# Designing a minibinder for oxysterol-binding protein-related protein 9-like

The target is oxysterol-binding protein-related protein 9-like, from Endopterygota.

Target sequence: MPAPRHRHGDLERRISEADAYLQIMIDLVSKMSTRVSELADPHEKSKGQVILDHSNAMLDNIKHSIVLLQIAKVLNAVYFIAYNTTVLTV

Starting binder: MKQTMKEEVDNAKKRAEKIKKKSPRPPPPPGGGIDGFVDEIEENIDKQVDQLLKTQLKFVEIVGPD

The two are predicted to dock like this:
């Protein structure tokens, strides 16, 4: 069972970075949504809506990946506790 | 004239790259475990960010001029 090293602090930083990415992408998708609502031509509006739907799906994927990073942080912490508990009981 | 959607995409790309410069990522190590899991998640985030930026540029290309 490999000992976790600087992983806990590193994961907090990586989660913070991923959240910053998410916020940037939320802002961009919000601006896209506004631009689609302003389109007058139904053909362009339909095309824009398809792209907006794809963008929202990708945004959801980023959100899901951030949840997975938070799970990894919990697993790393549990692993660290289990490792230290085993060492201490010997 | 006024700020285009392409300018918004370029600004978002610059903001995202500023984050990457602050914390450059080493090559992923071989194997699995928690390190492999984290590396796979981050690779997926990078792919989704890149795909979203490409999708927004496609929006500009399809509807942006008019």
């Amino acid at each position: 069972m490999p000992a976790p090293r600087h992983r806990h602090g590193d994961l907090e930083r990586r989660i913070s970075e991923a959240d910053a990415y998410l916020q940037i992408m939320i802002d961009l998708v919000s601006k896209m949504s506004t631009r689609v609502s302003e389109l007058a031509d139904p053909h362009e509006k339909s095309k824009g809506q398809v792209i907006l739907d794809h963008s929202n799906a990708m945004l959801d994927n980023i959100k899901h990946s951030i949840v997975l990073l938070q799970i990894a942080k919990v697993l790393n912490a549990v692993y660290f506790i289990a490792y230290n508990t085993t060492v201490l009981t010997v | 004239m006024k700020q285009t959607m392409k300018e918004e995409v370029d600004n978002a790309k610059k903001r995202a790259e500023k984050i990457k410069k602050k914390s450059p990522r080493p090559p992923p190590p071989p194997g699995g475990g928690i390190d492999g899991f984290v590396d796979e998640i981050e690779e997926n985030i990078d792919k989704q960010v890149d795909q979203l930026l490409k999708t927004q540029l496609k929006f500009v290309e399809i509807v942006g001029p008019d």

All structures and binding outcomes here are computed predictions for the binder and target together, not measurements.

1. What happens when Ile19, which lies in the binder's first helix against target Glu17, Ala20 and Tyr21, changes to Val? The design ranks about level with the template, meaning the best design so far, so the change is not kept. Val reaches the same residues, suggesting that Ile's extra carbon adds little.

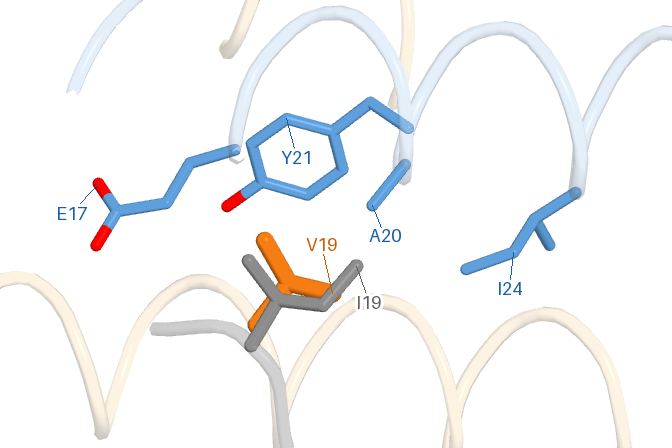
Ile19 to Val beside target Glu17, Ala20 and Tyr21, with the old side chain gray, the new one orange and target residues blue. The close-ups each come from a single predicted structure, whose polar contacts are dashed; the text follows the consensus of the predictions, so the two can differ.

2. How does the binder fare with Ala12 to Met, Val38 to Trp and Lys58 to Ile together? In its second helix, Val38 rests on target Leu11, Arg14 and Leu69, and Lys58 grazes Ile51; in its first, Ala12 just reaches target Ile24, Met25 and Leu28. The design ranks far worse and cannot be placed reliably. Trp may overfill its site, but no change is tested alone.

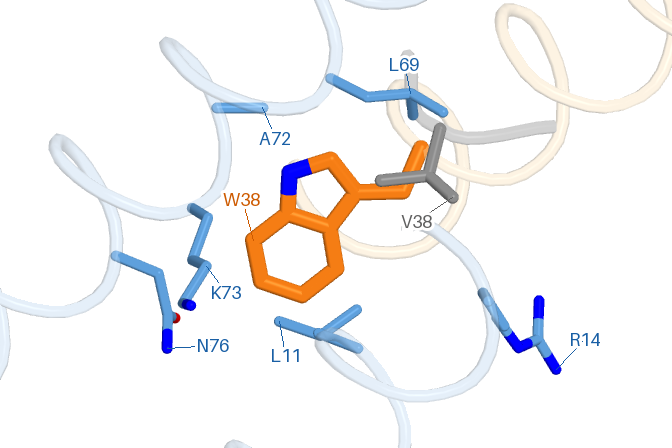
Val38 to Trp among target Leu11, Arg14 and Leu69.

3. Binder Asn44, in the second helix, hydrogen-bonds to target Ser65, so what does Asn44 to His do? The modelled interaction stays about as strong. His only brushes Ser65, which suggests the bond is dispensable.

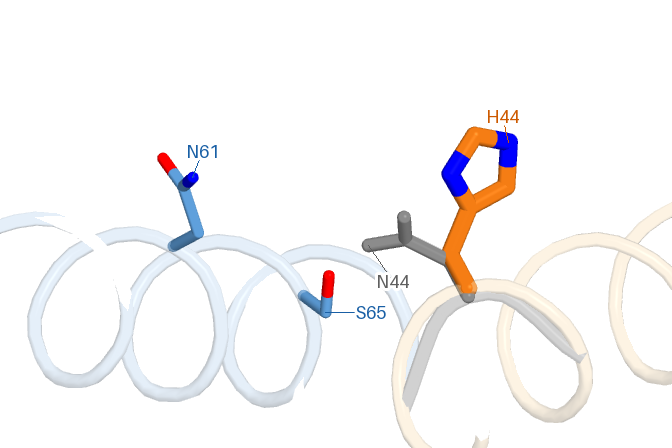
Asn44 to His near target Asn61 and Ser65.

4. What about Ile41 to Met, a turn away, where the binder meets target Ser65, Leu68 and Leu69? The ranking hardly moves. Met keeps those contacts, so this largely nonpolar patch seems to accept either shape.

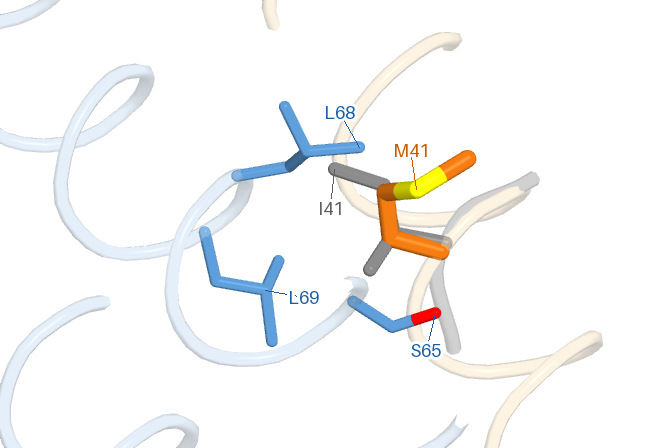
Ile41 to Met with target Ser65, Leu68 and Leu69.

5. What follows from Arg15 to Ile, where the binder's first helix leans on target Ile24? The design is inferior by the score, and its binding position is uncertain. A short, branched hydrocarbon may lack the reach or charge that Arg offers near target Asp27.

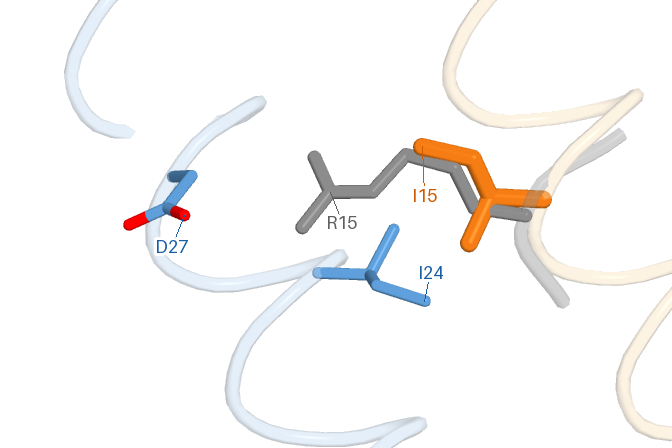
Arg15 to Ile beside target Ile24 and Asp27.

6. How do Arg15 to Thr, Gln48 to Lys and Leu52 to Tyr work together? Binder Arg15 touches target Ile24. In the second helix, Gln48 hydrogen-bonds to target Asn61 and touches Ile62, while Leu52 nestles among target Met25, Val29, Met58 and Leu59. The combination is predicted to destabilize the complex severely, leaving no trustworthy arrangement. Tyr may be too large and polar for that hydrophobic pocket, though the other changes could also be responsible.

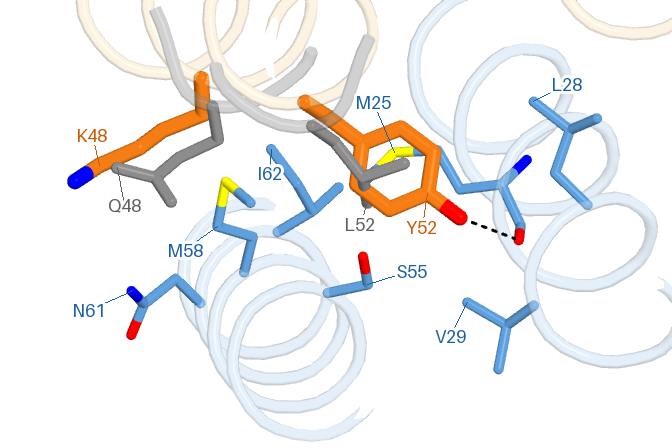
Leu52 to Tyr and Gln48 to Lys with target Met25, Val29, Met58, Asn61 and Ile62.

7. Binder Lys20, in the first helix, only skims target Tyr21, so what comes of Lys20 to Ile? The modelled interaction gets much weaker, with no dependable placement. So slight a contact does not explain the loss.

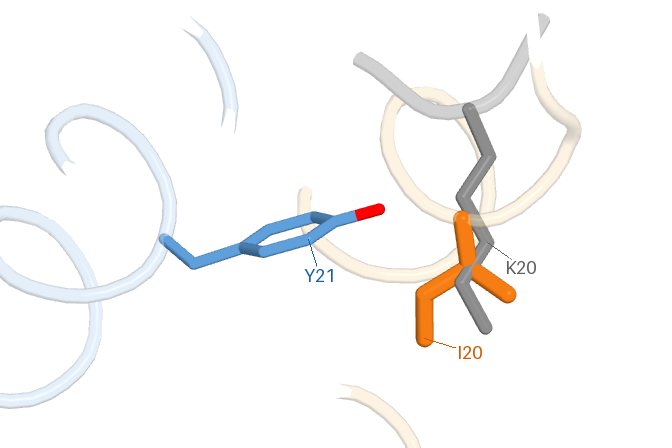
Lys20 to Ile near target Tyr21.

8. What if the binder takes Ala12 to Val, Arg15 to Leu and Val63 to Leu? Ala12 lightly touches target Ile24, Met25 and Leu28, Arg15 rests on Ile24, and Val63, late in the second helix, grazes target Glu44. The design ranks far worse, and no convincing complex emerges. Losing Arg15 may contribute, as step 5 suggests, but the effects cannot be separated.

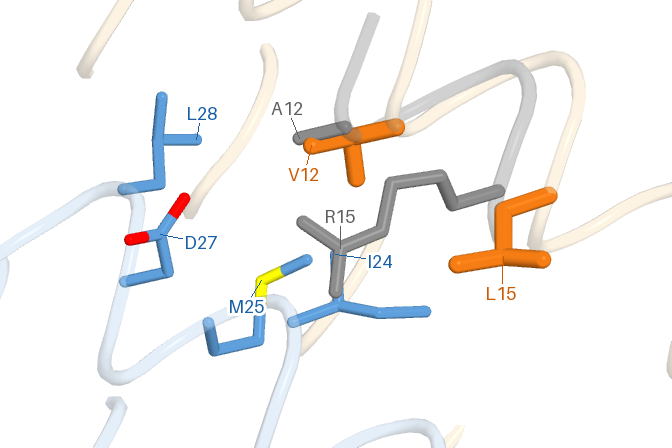
Ala12 to Val and Arg15 to Leu with target Ile24, Met25, Asp27 and Leu28.

9. What does Ser23 to Ala do in the binder loop that brushes target Arg13 and Glu17? Predicted binding is essentially unchanged. Ala makes the same faint contacts, so the hydroxyl appears to contribute little in this template.

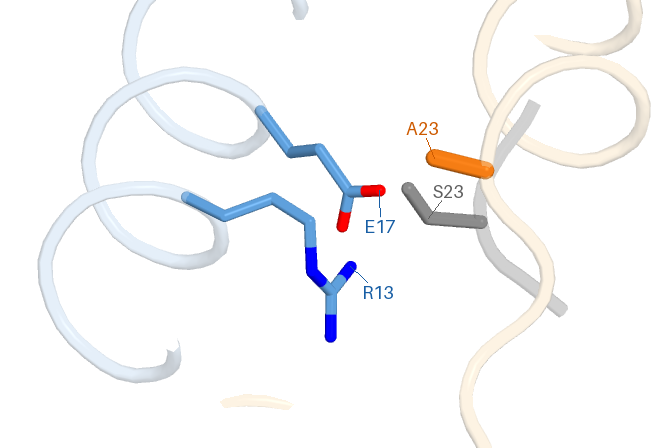
Ser23 to Ala near target Arg13 and Glu17.

10. How does Gln56 to Arg fare, given that this second-helix Gln lies against target Leu28 and Met32 and hydrogen-bonds to Ser55? The modelled interface deteriorates, and the new contacts cannot be read reliably. Burying a charge beside hydrophobic residues is a plausible cost.

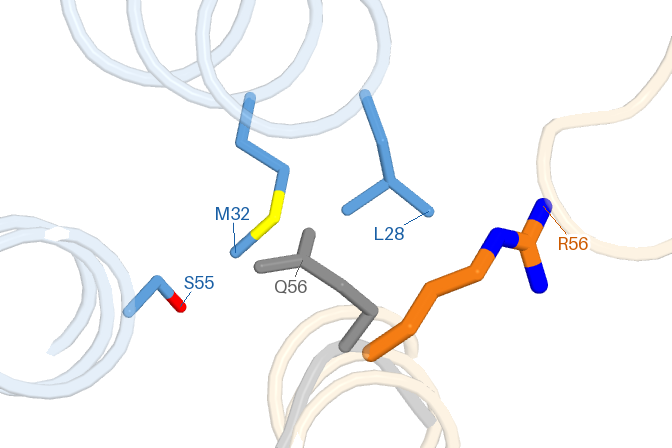
Gln56 to Arg among target Leu28, Met32 and Ser55.

11. What about Ala16 to Ser, where the binder's first helix meets target Tyr21? The two designs rank about equally. Ser still touches the ring, and its hydroxyl apparently offers no advantage.

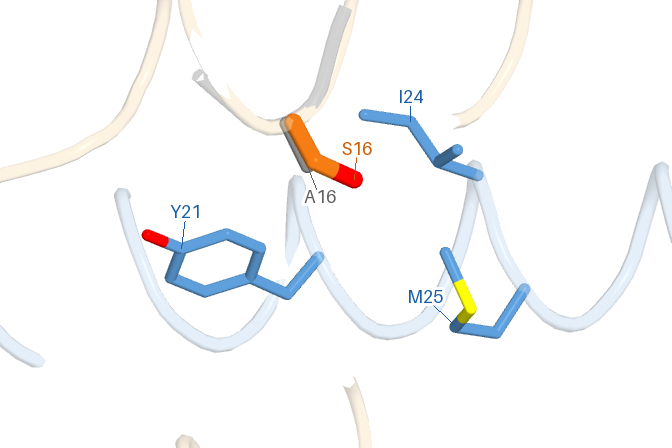
Ala16 to Ser with target Tyr21, Ile24 and Met25.

12. What does Gln56 to Pro do at the binder's contact with target Leu28, Met32 and Ser55? The ranking holds steady, although Pro often strains helices. Pro retains Leu28 and Met32 without the Ser55 hydrogen bond. Binder Leu52 trades target Val29 for Ser55, and binder Phe59 loses Met32. Arg's trouble in step 10 therefore seems to be charge or bulk more than a missing bond.

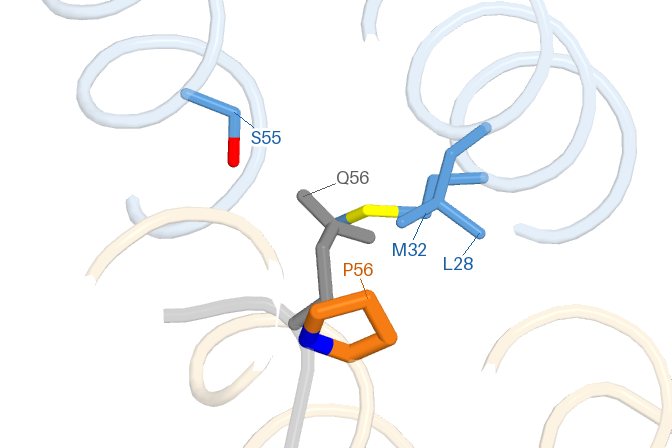
Gln56 to Pro among target Leu28, Met32 and Ser55.

13. Binder Ile34, early in the second helix, touches target Asn76, so how does Ile34 to Leu compare? It is about even by the score. Leu reaches target Ala72 as well, evidently too small an addition to matter.

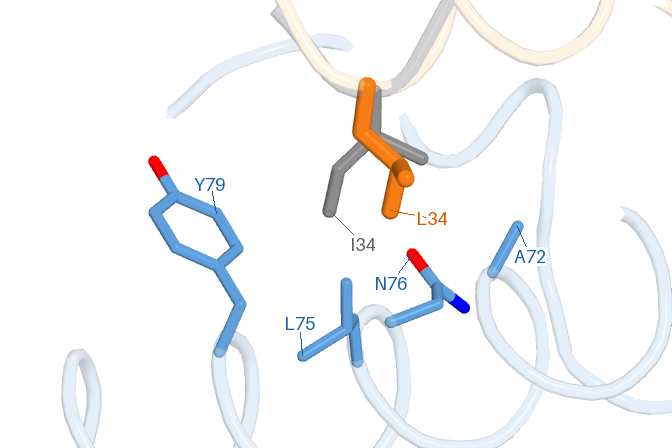
Ile34 to Leu near target Ala72 and Asn76.

14. What results from Asn44 to Phe, Gln51 to Lys and Gln56 to Met along the binder's second helix? Asn44 hydrogen-bonds to target Ser65, Gln51 rests on target Met58, and Gln56 meets target Leu28, Met32 and Ser55. Predicted stability is much the same, and the starting design remains the template. Phe lies against target Asn61, Lys scarcely reaches Met58, and Met keeps Leu28 and Met32. The hydrogen bonds to the serines disappear, again suggesting they matter little.

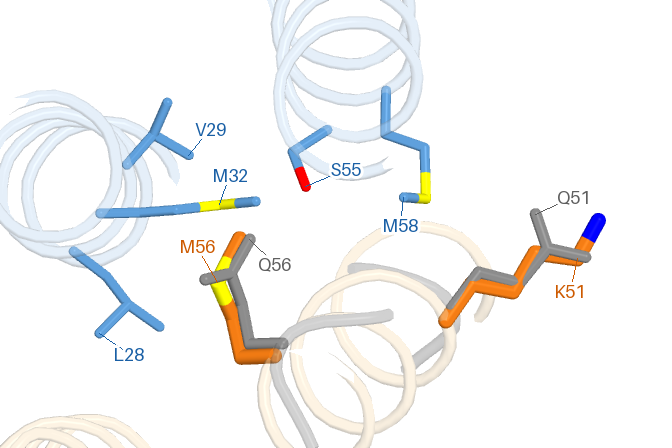
Gln56 to Met and Gln51 to Lys with target Leu28, Met32, Ser55 and Met58.

15. What results from Thr55 to Leu, Phe59 to Leu and Ile62 to Val, farther along that helix? Thr55 touches target Met58, Phe59 meets target Met32, Arg35, Val36, Gly48 and Ile51, and Ile62 lies on target Lys47. The modelled interface improves, and this design becomes the template. Binder Leu55 now contacts target Ile51 and His54, binder Leu59 exchanges Arg35 for target Leu52, and Val62 adds Ile51. Elsewhere, binder Leu52 gains target Ser55, Gln48 loses its hydrogen bond to target Asn61, and Gln56 leaves Met32. A better hydrophobic fit around Ile51 is plausible, but no single change can take the credit.

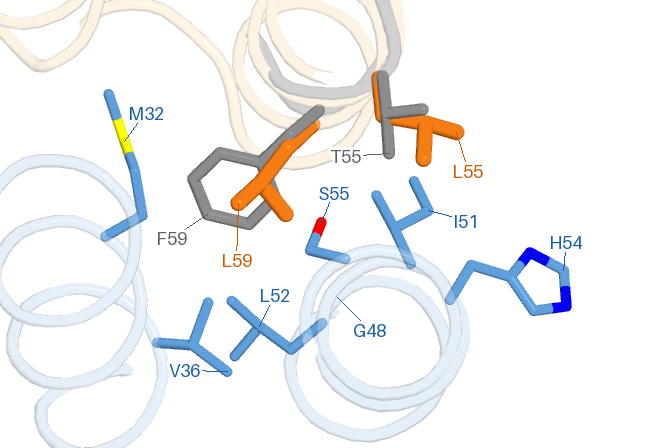
Phe59 to Leu and Thr55 to Leu with target Met32, Val36, Ile51, Leu52 and His54.

16. Binder Gln48 now rests on target Met58, Asn61 and Ile62, so what does Gln48 to Asn do? It ranks alongside the template and is not kept. The shorter Asn retains only Ile62, and binder Leu52 loses target Ser55, so those lost contacts seem minor.

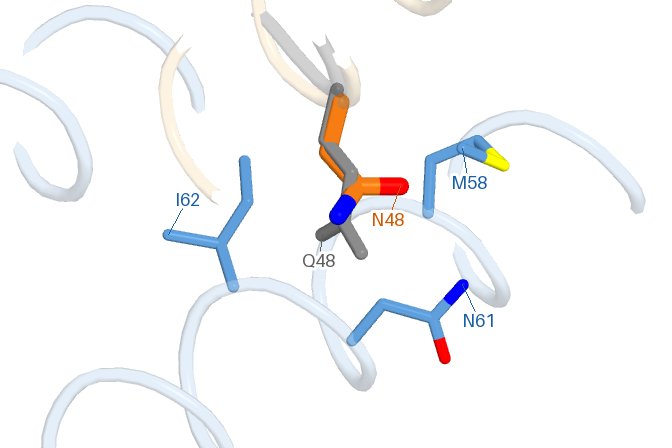
Gln48 to Asn beside target Met58, Asn61 and Ile62.

17. How does Gln51 to Lys fare alone, at the binder's contact with target Met58? The modelled interaction barely changes, and the template stands. Lys still touches Met58, probably using its carbon chain much as Gln does. Binder Gln56 regains target Met32, while binder Arg25 loses a salt bridge to target Glu17.

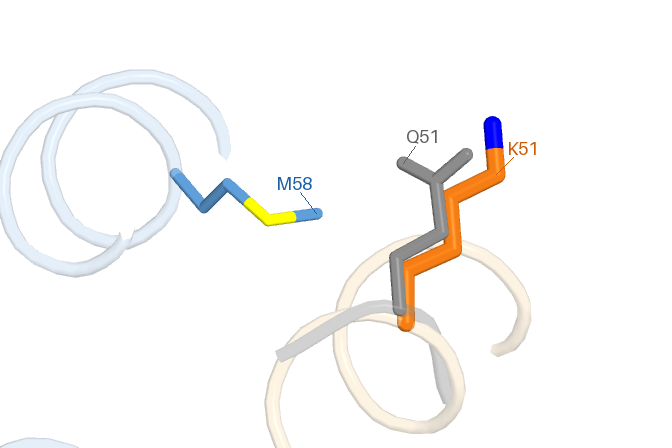
Gln51 to Lys beside target Met58.

18. What comes of Lys2 to Arg in the binder's opening loop, where Lys makes no lasting target contact? The change is predicted to stabilize the complex and joins the template. Arg forms a salt bridge with target Glu38 and lies against target Arg35. These contacts, helped by its broad, flat charged group, probably outweigh the repulsion between the two arginines.

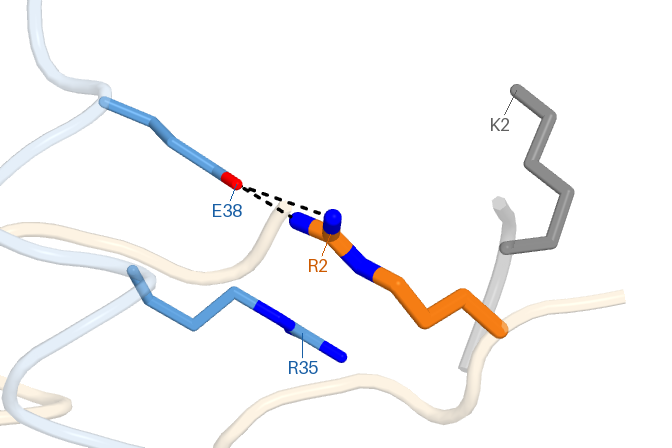
Lys2 to Arg near target Arg35 and Glu38, with the old binder laid onto the new pose.

19. What does Ala16 to Val do at the binder's contact with target Tyr21? The design is superior by the score, and the change is kept. Val touches both Tyr21 and target Ile24, although binder Asp39 loses its salt bridge to target Arg14. Since Ser makes little difference here, added nonpolar bulk is the likely benefit.

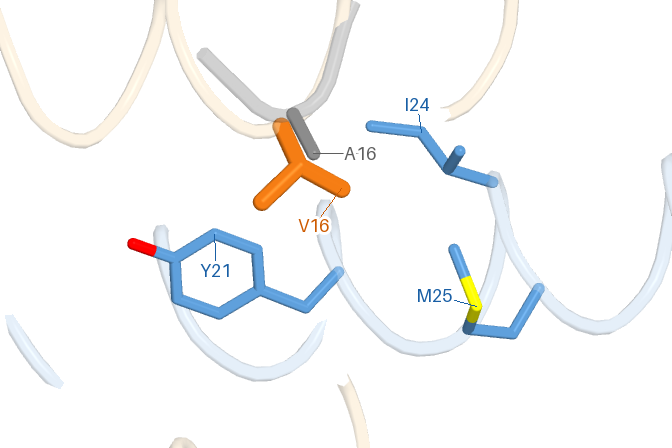
Ala16 to Val with target Tyr21, Ile24 and Met25.

The best design carries Lys2 to Arg, Ala16 to Val, Thr55 to Leu, Phe59 to Leu and Ile62 to Val. It ranks far better than the start, and its interface is predicted with confidence.

Final binder: MRQTMKEEVDNAKKRVEKIKKKSPRPPPPPGGGIDGFVDEIEENIDKQVDQLLKLQLKLVEVVGPD

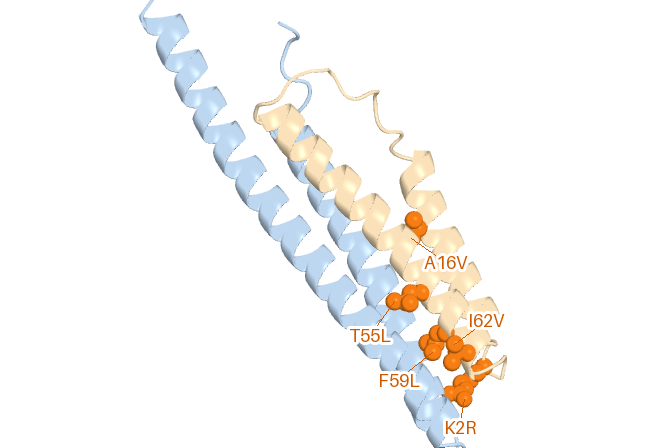
The whole final complex, with the target pale blue, the binder pale orange and side chains that differ from the start as orange spheres.

Against this target, the predictions favor medium-sized aliphatic side chains along the hydrophobic surface. Binder Val16 covers target Tyr21 and Ile24, binder Leu52 sits against target Met25 and Met58, and binder Leu55, Leu59 and Val62, tested only together, surround target Ile51. They also favor Arg near acidic residues: binder Arg2 pairs with target Glu38, and in the final model binder Arg15 pairs with target Asp27. Binder positions 19, 34 and 41 tolerate similar hydrophobic replacements, and the hydrogen bonds from positions 44 and 56 appear optional.

The predictions argue against replacing binder Arg15 or Lys20 with Ile, and against Arg at position 56. Large aromatics at binder positions 38 and 52 also look risky, though that evidence comes only from combined changes.